The target is the AbiEi antitoxin C-terminal domain-containing protein from Brevibacterium.

Target sequence: MDDVLRIGEPLTYTELMDLALDGLVFRLTDSCWVPVGTRVDAELRARALGRPAARGLVLSHHSAHWVWWGVGTGPTTREYTTRSRRRARRADDPWITYERWVQGGDLARVAGIEVTAPARTLYDLVLLAWEDSGDEEQAAARLRRPAAQVPAAERAEFLDYLDDQYRRPHVRALRRVAAQVFGPDGAGGA

Starting minibinder sequence: SKEEKKEKLKEIARRVKERRGDGSALEIAEEVMEEIENSELYREFSAVLSESEMRKELLKFLLR

Computed backbone of the complex, before any changes:
């Protein structure tokens, strides 16, 4: 039985907090709670984030990372990937969009919601960290916490995925950063 | 009194839960609310409890 209790459907924020103080629910995102004892998995986390408000949006980057490997409460701001240049330029949306090319193999569906597949999610995060810093050491530093949440088998799958990527911008730097953070020596995080 | 109506809400919730055999706490709570709204009980309950109070009490009972 998967109750996701959302603000205004029908309970107010205060009423949801009262249930939480009574030990009956716990907060999963900024807008939803689930009963204590609920198994939290990728399906529940995707359902908690919900369907995008606009068509053609795929959960990605930090939001997808939380769906696959999240611990604790979900992201305050949803992050999406879109092929639409128009949607990527909407500055007043309450979410962040990234204009990116994605292939069919880069997509998964979780609880009826499109999400970037695990390896593509990690690729997107490495690219984002590189774009934000332009420095391998700084990019690696940004990635240590997200990488620590990823199990060894999926880290290995991501490194294999990345080795198969060629003709992508900055791919040599991305491989070096990814090997440092997601490789066997990087598994402990620290 | 409020306490009498809260106990009656629990009785109705037990009956609805037993009748369904399954269902989420939210689904059961909303079925209880619909049953009350479509009955003579509505005026009796609404005199002492708001709909919000009724839903909160139902969920407190059903989630335990």
């Amino acid at each position: 039985m998967d109750d996701v209790l959302r603000i205004g459907e029908p309970l107010t924020y205060t009423e949801l907090m009262d249930l939480a103080l009574d030990g009956l629910v716990f907060r999963l995102t900024d807008s939803c709670w689930v009963p204590v004892g609920t198994r939290v998995d990728a399906e529940l986390r995707a359902r908690a984030l919900g369907r995008p408000a606009a068509r053609g949006l795929v959960l990605s980057h930090h939001s997808a990372h939380w769906v696959w490997w999240g611990v604790g409460t979900g992201p305050t701001t949803r992050e999406y990937t879109t092929r639409s240049r128009r949607r990527a330029r909407r500055a007043d949306d309450p979410w962040i969009t990234y204009e990116r090319w994605v292939q069919g193999g880069d997509l998964a569906r979780v609880a009826g919601i499109e999400v970037t597949a695990p390896a593509r999610t990690l690729y997107d995060l490495v690219l984002l960290a590189w774009e934000d810093s332009g420095d391998e050491e700084q990019a690696a530093a940004r990635l240590r916490r997200p990488a620590a949440q990823v199990p060894a088998a999926e880290r290995a799958e991501f490194l294999d995925y990345l080795d198969d990527q060629y003709r992508r911008p900055h791919v040599r730097a991305l491989r070096r950063v990814a090997a440092q953070v997601f490789g066997p020596d990087g598994a402990g995080g620290a | 009194s409020k306490e009498e109506k809260k106990e009656k809400l629990k009785e109705i919730a037990r009956r609805v839960k037993e009748r369904r055999g399954d269902g989420s706490a939210l689904e059961i709570a909303e079925e209880v609310m619909e049953e009350i709204e479509n009955s003579e009980l509505y005026r009796e309950f609404s005199a002492v409890l708001s709909e919000s109070e009724m839903r909160k009490e139902l969920l407190k009972f059903l989630l335990r």

All structures and effects described here are model predictions, and none has been tested by experiment.

## Design 1: S24F

Q: The binder's S24 lies in the loop just before helix 2. What does a bulky phenylalanine do there?

A: Predicted affinity decreases. The model cannot place either version reliably on the target, so no contact explains the drop. The starting sequence remains the parent sequence.

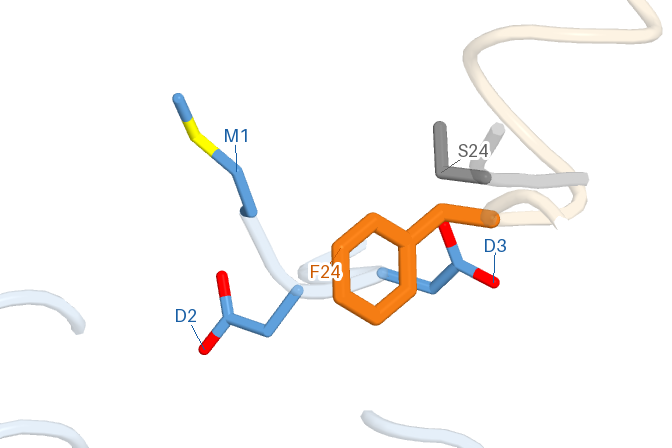
S24F near target M1, D2 and D3, with the old side chain in gray, the new one in orange and target residues in blue. The close-ups each come from a single predicted structure, whose polar contacts are dashed; some don't hold up in repeat predictions, and the text doesn't count them.

## Design 2: S24N

Q: How does a smaller, polar replacement, S24N, compare with the parent sequence?

A: It also decreases predicted affinity, and S24 stays. With the binding geometry still uncertain, the cause is unclear.

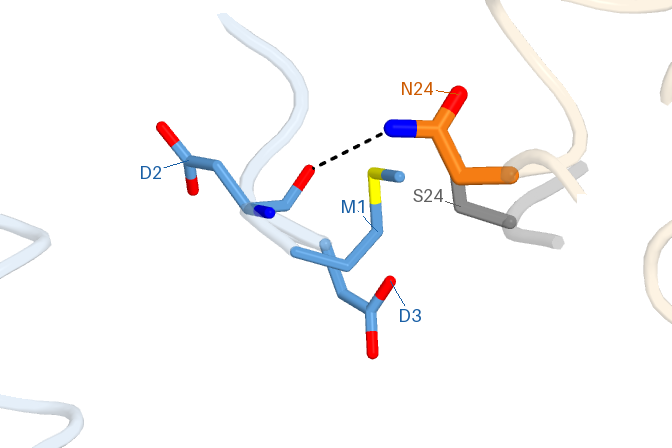
S24N with target M1, D2 and D3.

## Design 3: L26Y

Q: L26Y puts an aromatic ring bearing a hydroxyl on binder helix 2. What follows?

A: A decrease in predicted affinity follows, so leucine is retained. Neither version docks convincingly enough to show why.

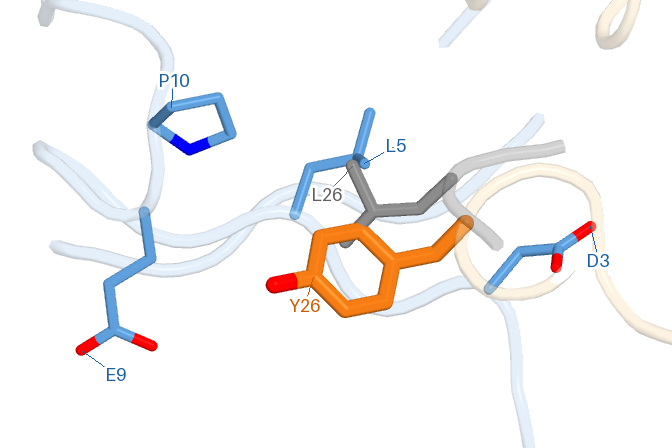
L26Y with target D3, L5, E9 and P10.

## Design 4: L26V

Q: What if the same side chain is shortened but stays nonpolar, as in L26V?

A: Predicted affinity is about unchanged, and the parent sequence stands. The position may tolerate a small aliphatic group better than tyrosine, though there is no dependable complex to check this against.

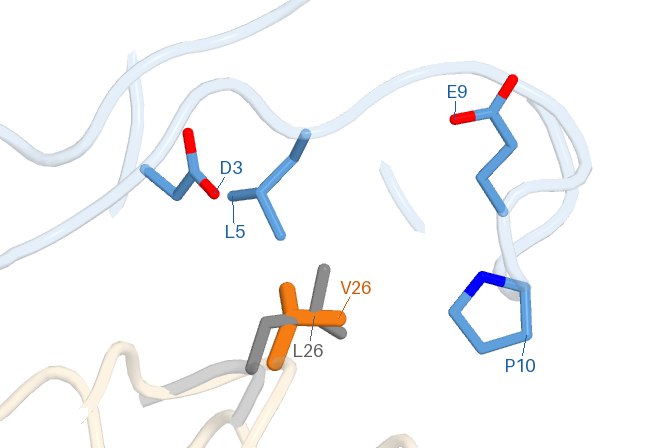
L26V with target D3, L5, E9 and P10.

## Design 5: L63R

Q: Near the end of binder helix 4, L63R trades a hydrophobic side chain for a positive one. What is the effect?

A: Predicted affinity decreases, and L63 is kept. The binder's placement is unresolved before and after, so contacts offer no explanation.

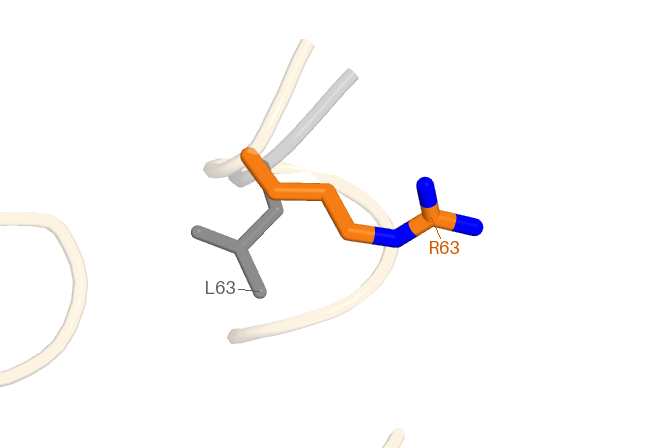
L63R, with the old binder laid onto the new pose and no target residue near enough to draw.

## Design 6: A25N

Q: A25N replaces a methyl group on binder helix 2 with an amide-bearing side chain. How does the design fare?

A: Its predicted affinity increases. Where the parent sequence had no reliable placement, N25 now rests against target D3 and hydrogen-bonds to it, with a backbone hydrogen bond also joining these residues. An amide can donate a hydrogen bond to a carboxylate, as alanine's methyl cannot, and this plausibly helps fix the binder's position. A25N is carried forward.

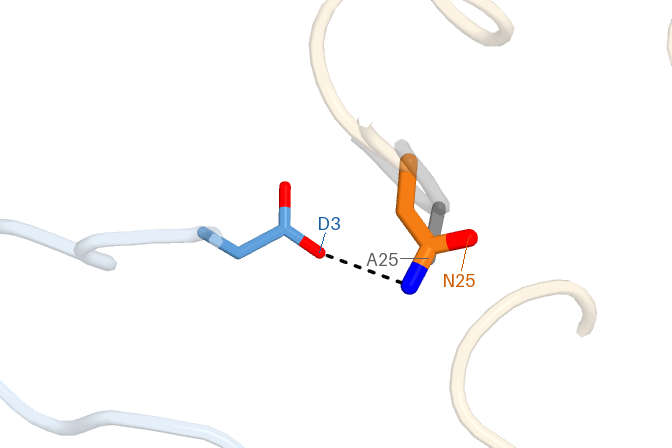
A25N with target D3.

## Design 7: K56M

Q: On binder helix 4, K56M removes a charge while keeping a long, flexible side chain. What happens?

A: There is a large increase in predicted affinity. K56 lay against target E15, whereas M56 reaches E15, D18 and L19. Elsewhere, binder L26 gains contact with target P10, and binder K60 forms salt bridges with target D18 and D22.

Lysine might seem the natural partner for this acidic target helix, but K56 made no salt bridge. Methionine probably fits better against L19 and the carbon portions of the acidic side chains, seating helix 4 so that K60 can pair with the charges. K56M joins the parent sequence.

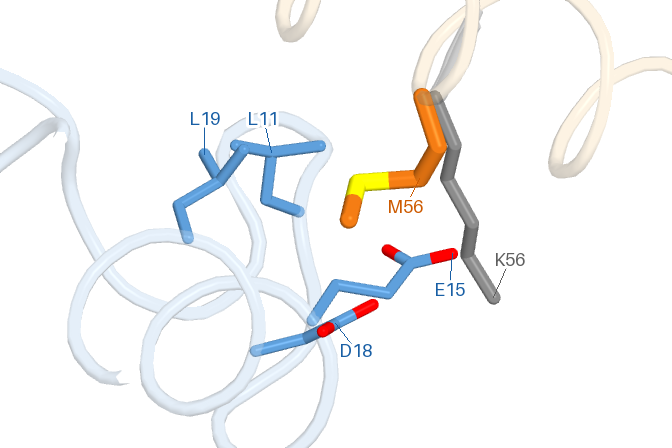
K56M with target L11, E15, D18 and L19, the old binder laid onto the new pose.

## Design 8: S24E

Q: What comes of adding a negative charge to the binder loop with S24E?

A: Predicted affinity stays about level. S24 touches target D3 and hydrogen-bonds to it. E24 still touches D3 but loses that bond and brings like charges together, while gaining a salt bridge with target R47. The gain and the costs may roughly cancel. S24 is retained.

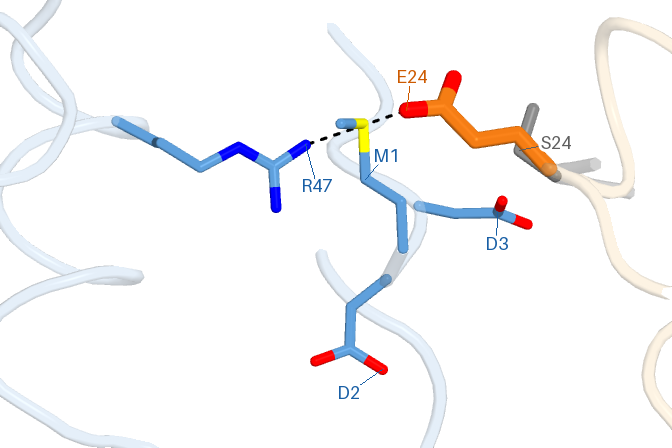
S24E with target M1, D2, D3 and R47.

## Design 9: L63M

Q: Does exchanging one hydrophobic residue for another on helix 4, L63M, matter?

A: Yes, predicted affinity decreases. Binder L63 nestles against target L19, L24 and P35. M63 keeps L24 and reaches V25, but gives up L19 and P35. Branched leucine appears to match this nonpolar patch better than unbranched methionine, and it stays.

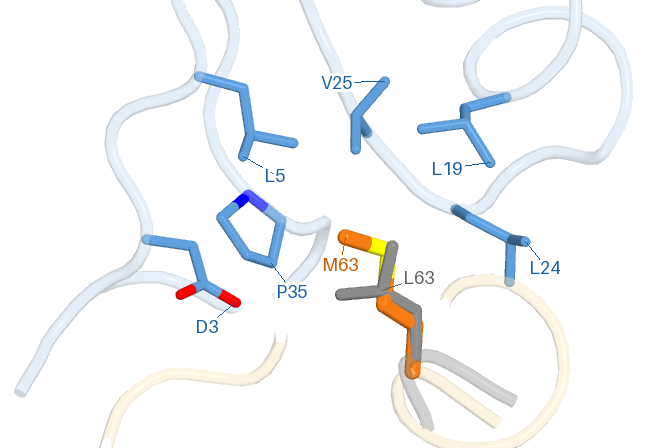
L63M with target residues including L19, L24, V25 and P35.

## Design 10: L63K

Q: Lysine has a hydrocarbon stem and a charged tip. How does L63K perform?

A: Predicted affinity decreases sharply. The binder, which held L63 against target L19, L24 and P35, no longer has a trustworthy placement. Burying a charge on that patch is probably costly, a reading consistent with L63R. The substitution is dropped.

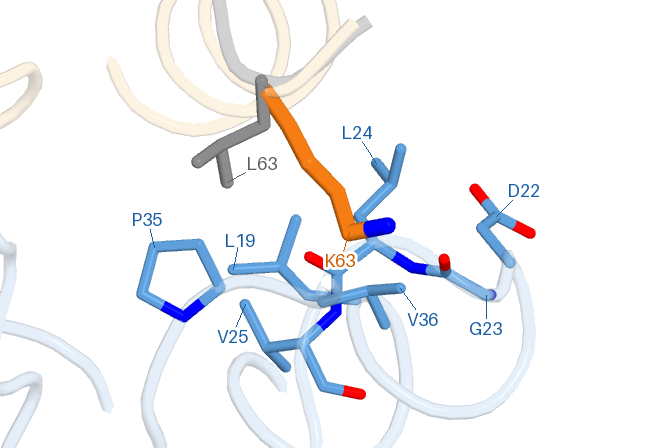
L63K laid onto the earlier pose, with target residues including L19, D22, L24 and P35.

## Design 11: R64P

Q: The binder's last residue lies just beyond helix 4. What does R64P do?

A: It causes a large decrease in predicted affinity. R64 only grazes target L24, yet with proline the binding geometry becomes uncertain. So light a contact does not explain the loss. Proline lacks a backbone NH and restricts the preceding residue, so it may disturb the helix end that presents L63. R64 remains.

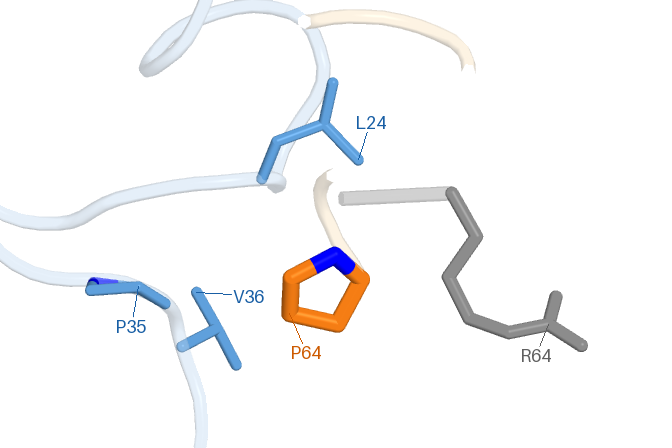
R64P laid onto the earlier pose, with target L24, P35 and V36.

## Design 12: R55Q

Q: R55Q places a shorter, neutral side chain on binder helix 4. What is the result?

A: Predicted affinity decreases greatly. R55 lies along target P10 and L11, while Q55 keeps only P10. Binder M56 gains target L11 but loses D18, binder L26 leaves target P10, and binder K60 loses its salt bridge to D18. Arginine's length seems to provide packing that keeps the surrounding contacts aligned. The parent sequence keeps R55.

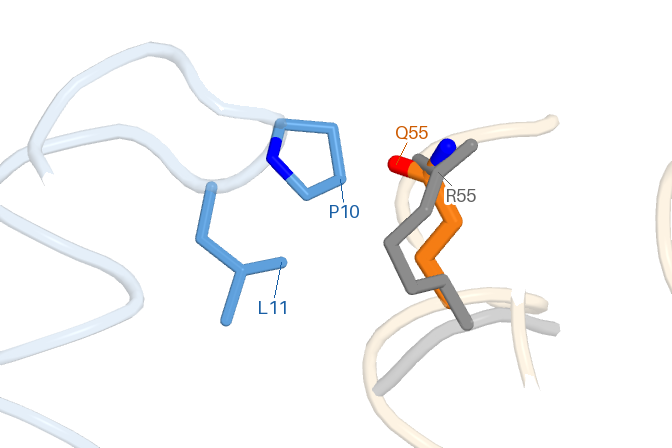
R55Q with target P10 and L11.

## Design 13: L59H

Q: One turn further along helix 4, how does the polar ring introduced by L59H fare?

A: A steep decrease in predicted affinity results. H59 keeps leucine's contact with target L11 and adds L19. However, binder L26 loses target P10, and binder K60 loses its salt bridge to target D18 and its packing against L19. A polar ring probably suits these target leucines poorly, even when it touches them. L59 is kept.

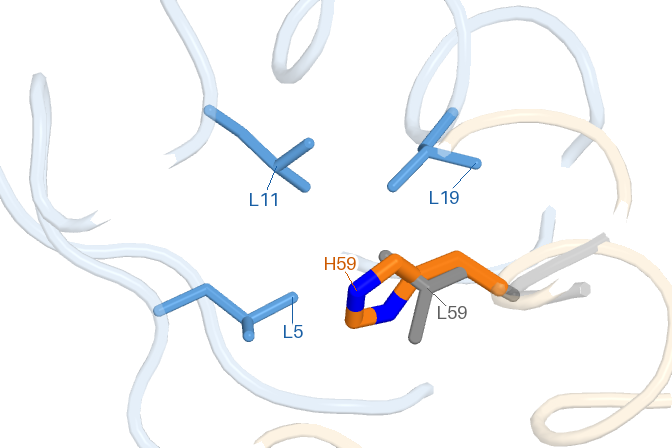
L59H with target L5, L11 and L19.

## Design 14: L59V

Q: What about a smaller nonpolar residue at that position, L59V?

A: Predicted affinity decreases, leaving the parent sequence as it was. V59 touches target L19 in place of L11. Valine may be too short to cover the surface that leucine reaches, and its branching near the backbone is generally less favorable in a helix.

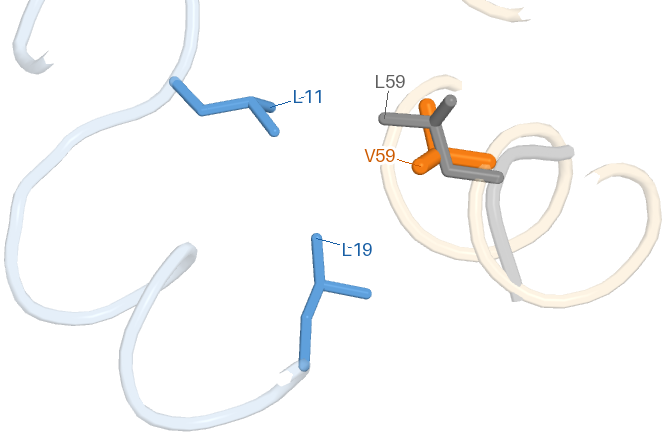
L59V with target L11 and L19.

## Design 15: L59W

Q: And what happens with a large aromatic residue there, L59W?

A: Predicted affinity increases. W59 retains target L11 and extends to L5, and binder R55 gains a salt bridge with target E15. This comes despite binder L26 losing target P10 and binder K60 losing target D18 and L19.

Those same losses accompanied L59H, so they alone cannot decide the outcome. Taken together, the variants suggest that this leucine-rich surface rewards a broad, mostly nonpolar side chain. L59W enters the parent sequence.

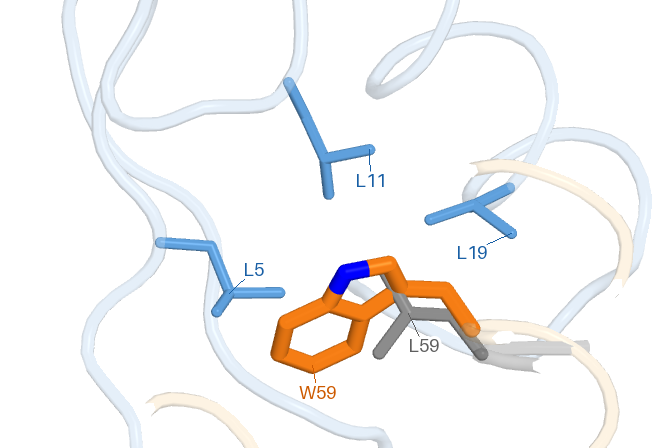
L59W with target L5, L11 and L19.

## Design 16: L63M

Q: With W59 now in place, how does L63M behave?

A: This time the decrease in predicted affinity is large. M63 keeps target L24 and P35 and adds V25, but again loses L19. On helix 2, binder N25 loses a hydrogen bond to target D3, and binder L26 loses its backbone hydrogen bond to the same residue. A changed fit at position 63 may shift the whole binder. Leucine stays.

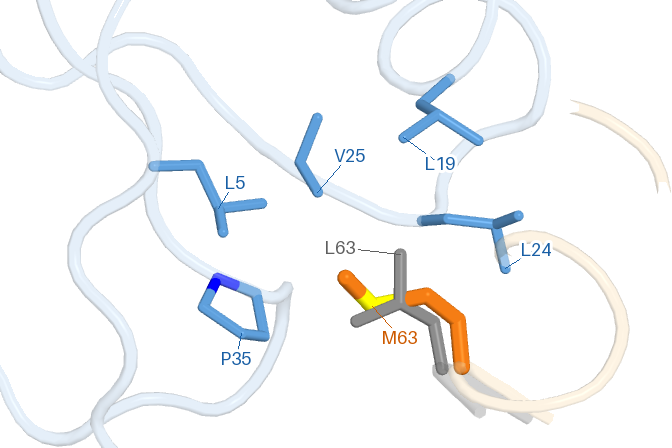
L63M with target L5, L19, L24, V25 and P35.

## Design 17: K60R

Q: K60R swaps one positive residue for another on binder helix 4. What changes?

A: Predicted affinity is essentially the same. Like lysine, R60 forms a salt bridge with target D22 and leans on L24. Binder W59 also picks up target L19, without evident benefit. Either positive side chain appears to serve, and K60 is retained.

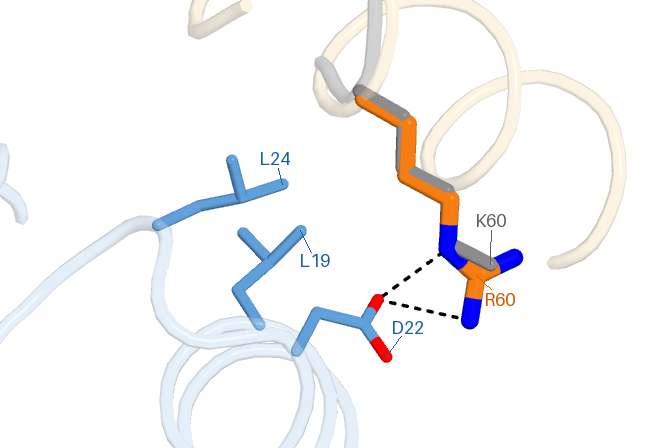
K60R with target L19, D22 and L24.

## Design 18: K60E

Q: What is the effect of reversing that charge with K60E?

A: Predicted affinity decreases by a wide margin. E60 still touches target L24, but the salt bridge with D22 gives way to a close approach of negative charges. Binder L26 also loses target L5, and binder R55 loses target L11 and its salt bridge to E15. Given that arginine is tolerated, charge repulsion is the likely cause. The substitution is not kept.

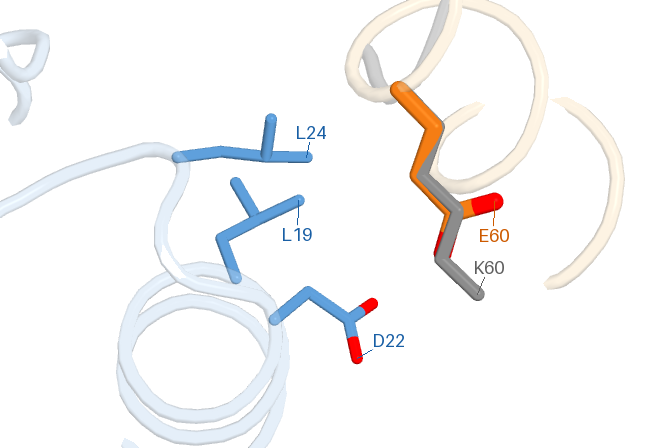
K60E with target L19, D22 and L24.

## The final sequence

The best design carries A25N, K56M and L59W. Its predicted affinity is far higher than that of the starting sequence, and its interface is modelled with confidence.

Final sequence: SKEEKKEKLKEIARRVKERRGDGSNLEIAEEVMEEIENSELYREFSAVLSESEMRMELWKFLLR

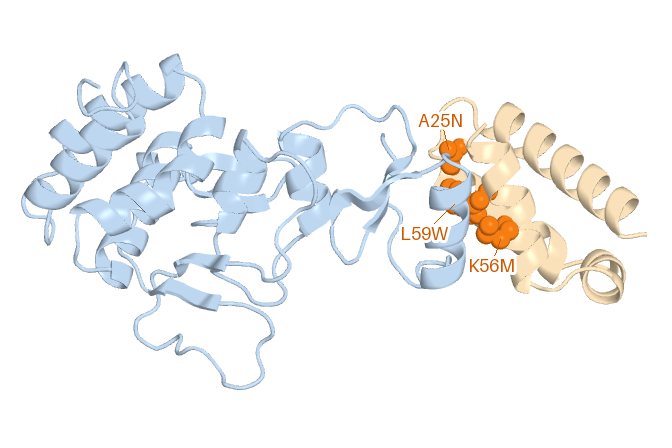
The whole final complex, with the target in pale blue, the binder in pale orange and the A25N, K56M and L59W side chains as orange spheres.

The predictions favor a binder that covers the target's nonpolar residues with helix 4 and pairs with the acidic residues around them. For packing, they favor an uncharged methionine at binder position 56 against target E15, D18 and L19, a tryptophan at 59 across target L5 and L11, and a leucine at 63 against target L19, L24 and P35.

Around this core, they favor a long arginine at binder position 55, lying along target P10 and L11 and pairing with E15, and a lysine or arginine at 60 facing target D22. Binder S52 also hydrogen-bonds to target E15, though no substitution tests its importance. On helix 2, an asparagine at 25 and a backbone hydrogen bond from L26 hold target D3, with L26 also touching target L5.

The predictions disfavor a negative charge at binder position 60, a positive charge or methionine at 63, lysine at 56, histidine or valine at 59, glutamine at 55 and proline at 64. Phenylalanine or asparagine at 24 and tyrosine at 26 also fare worse, though only the unreliably docked starting sequence provides that evidence.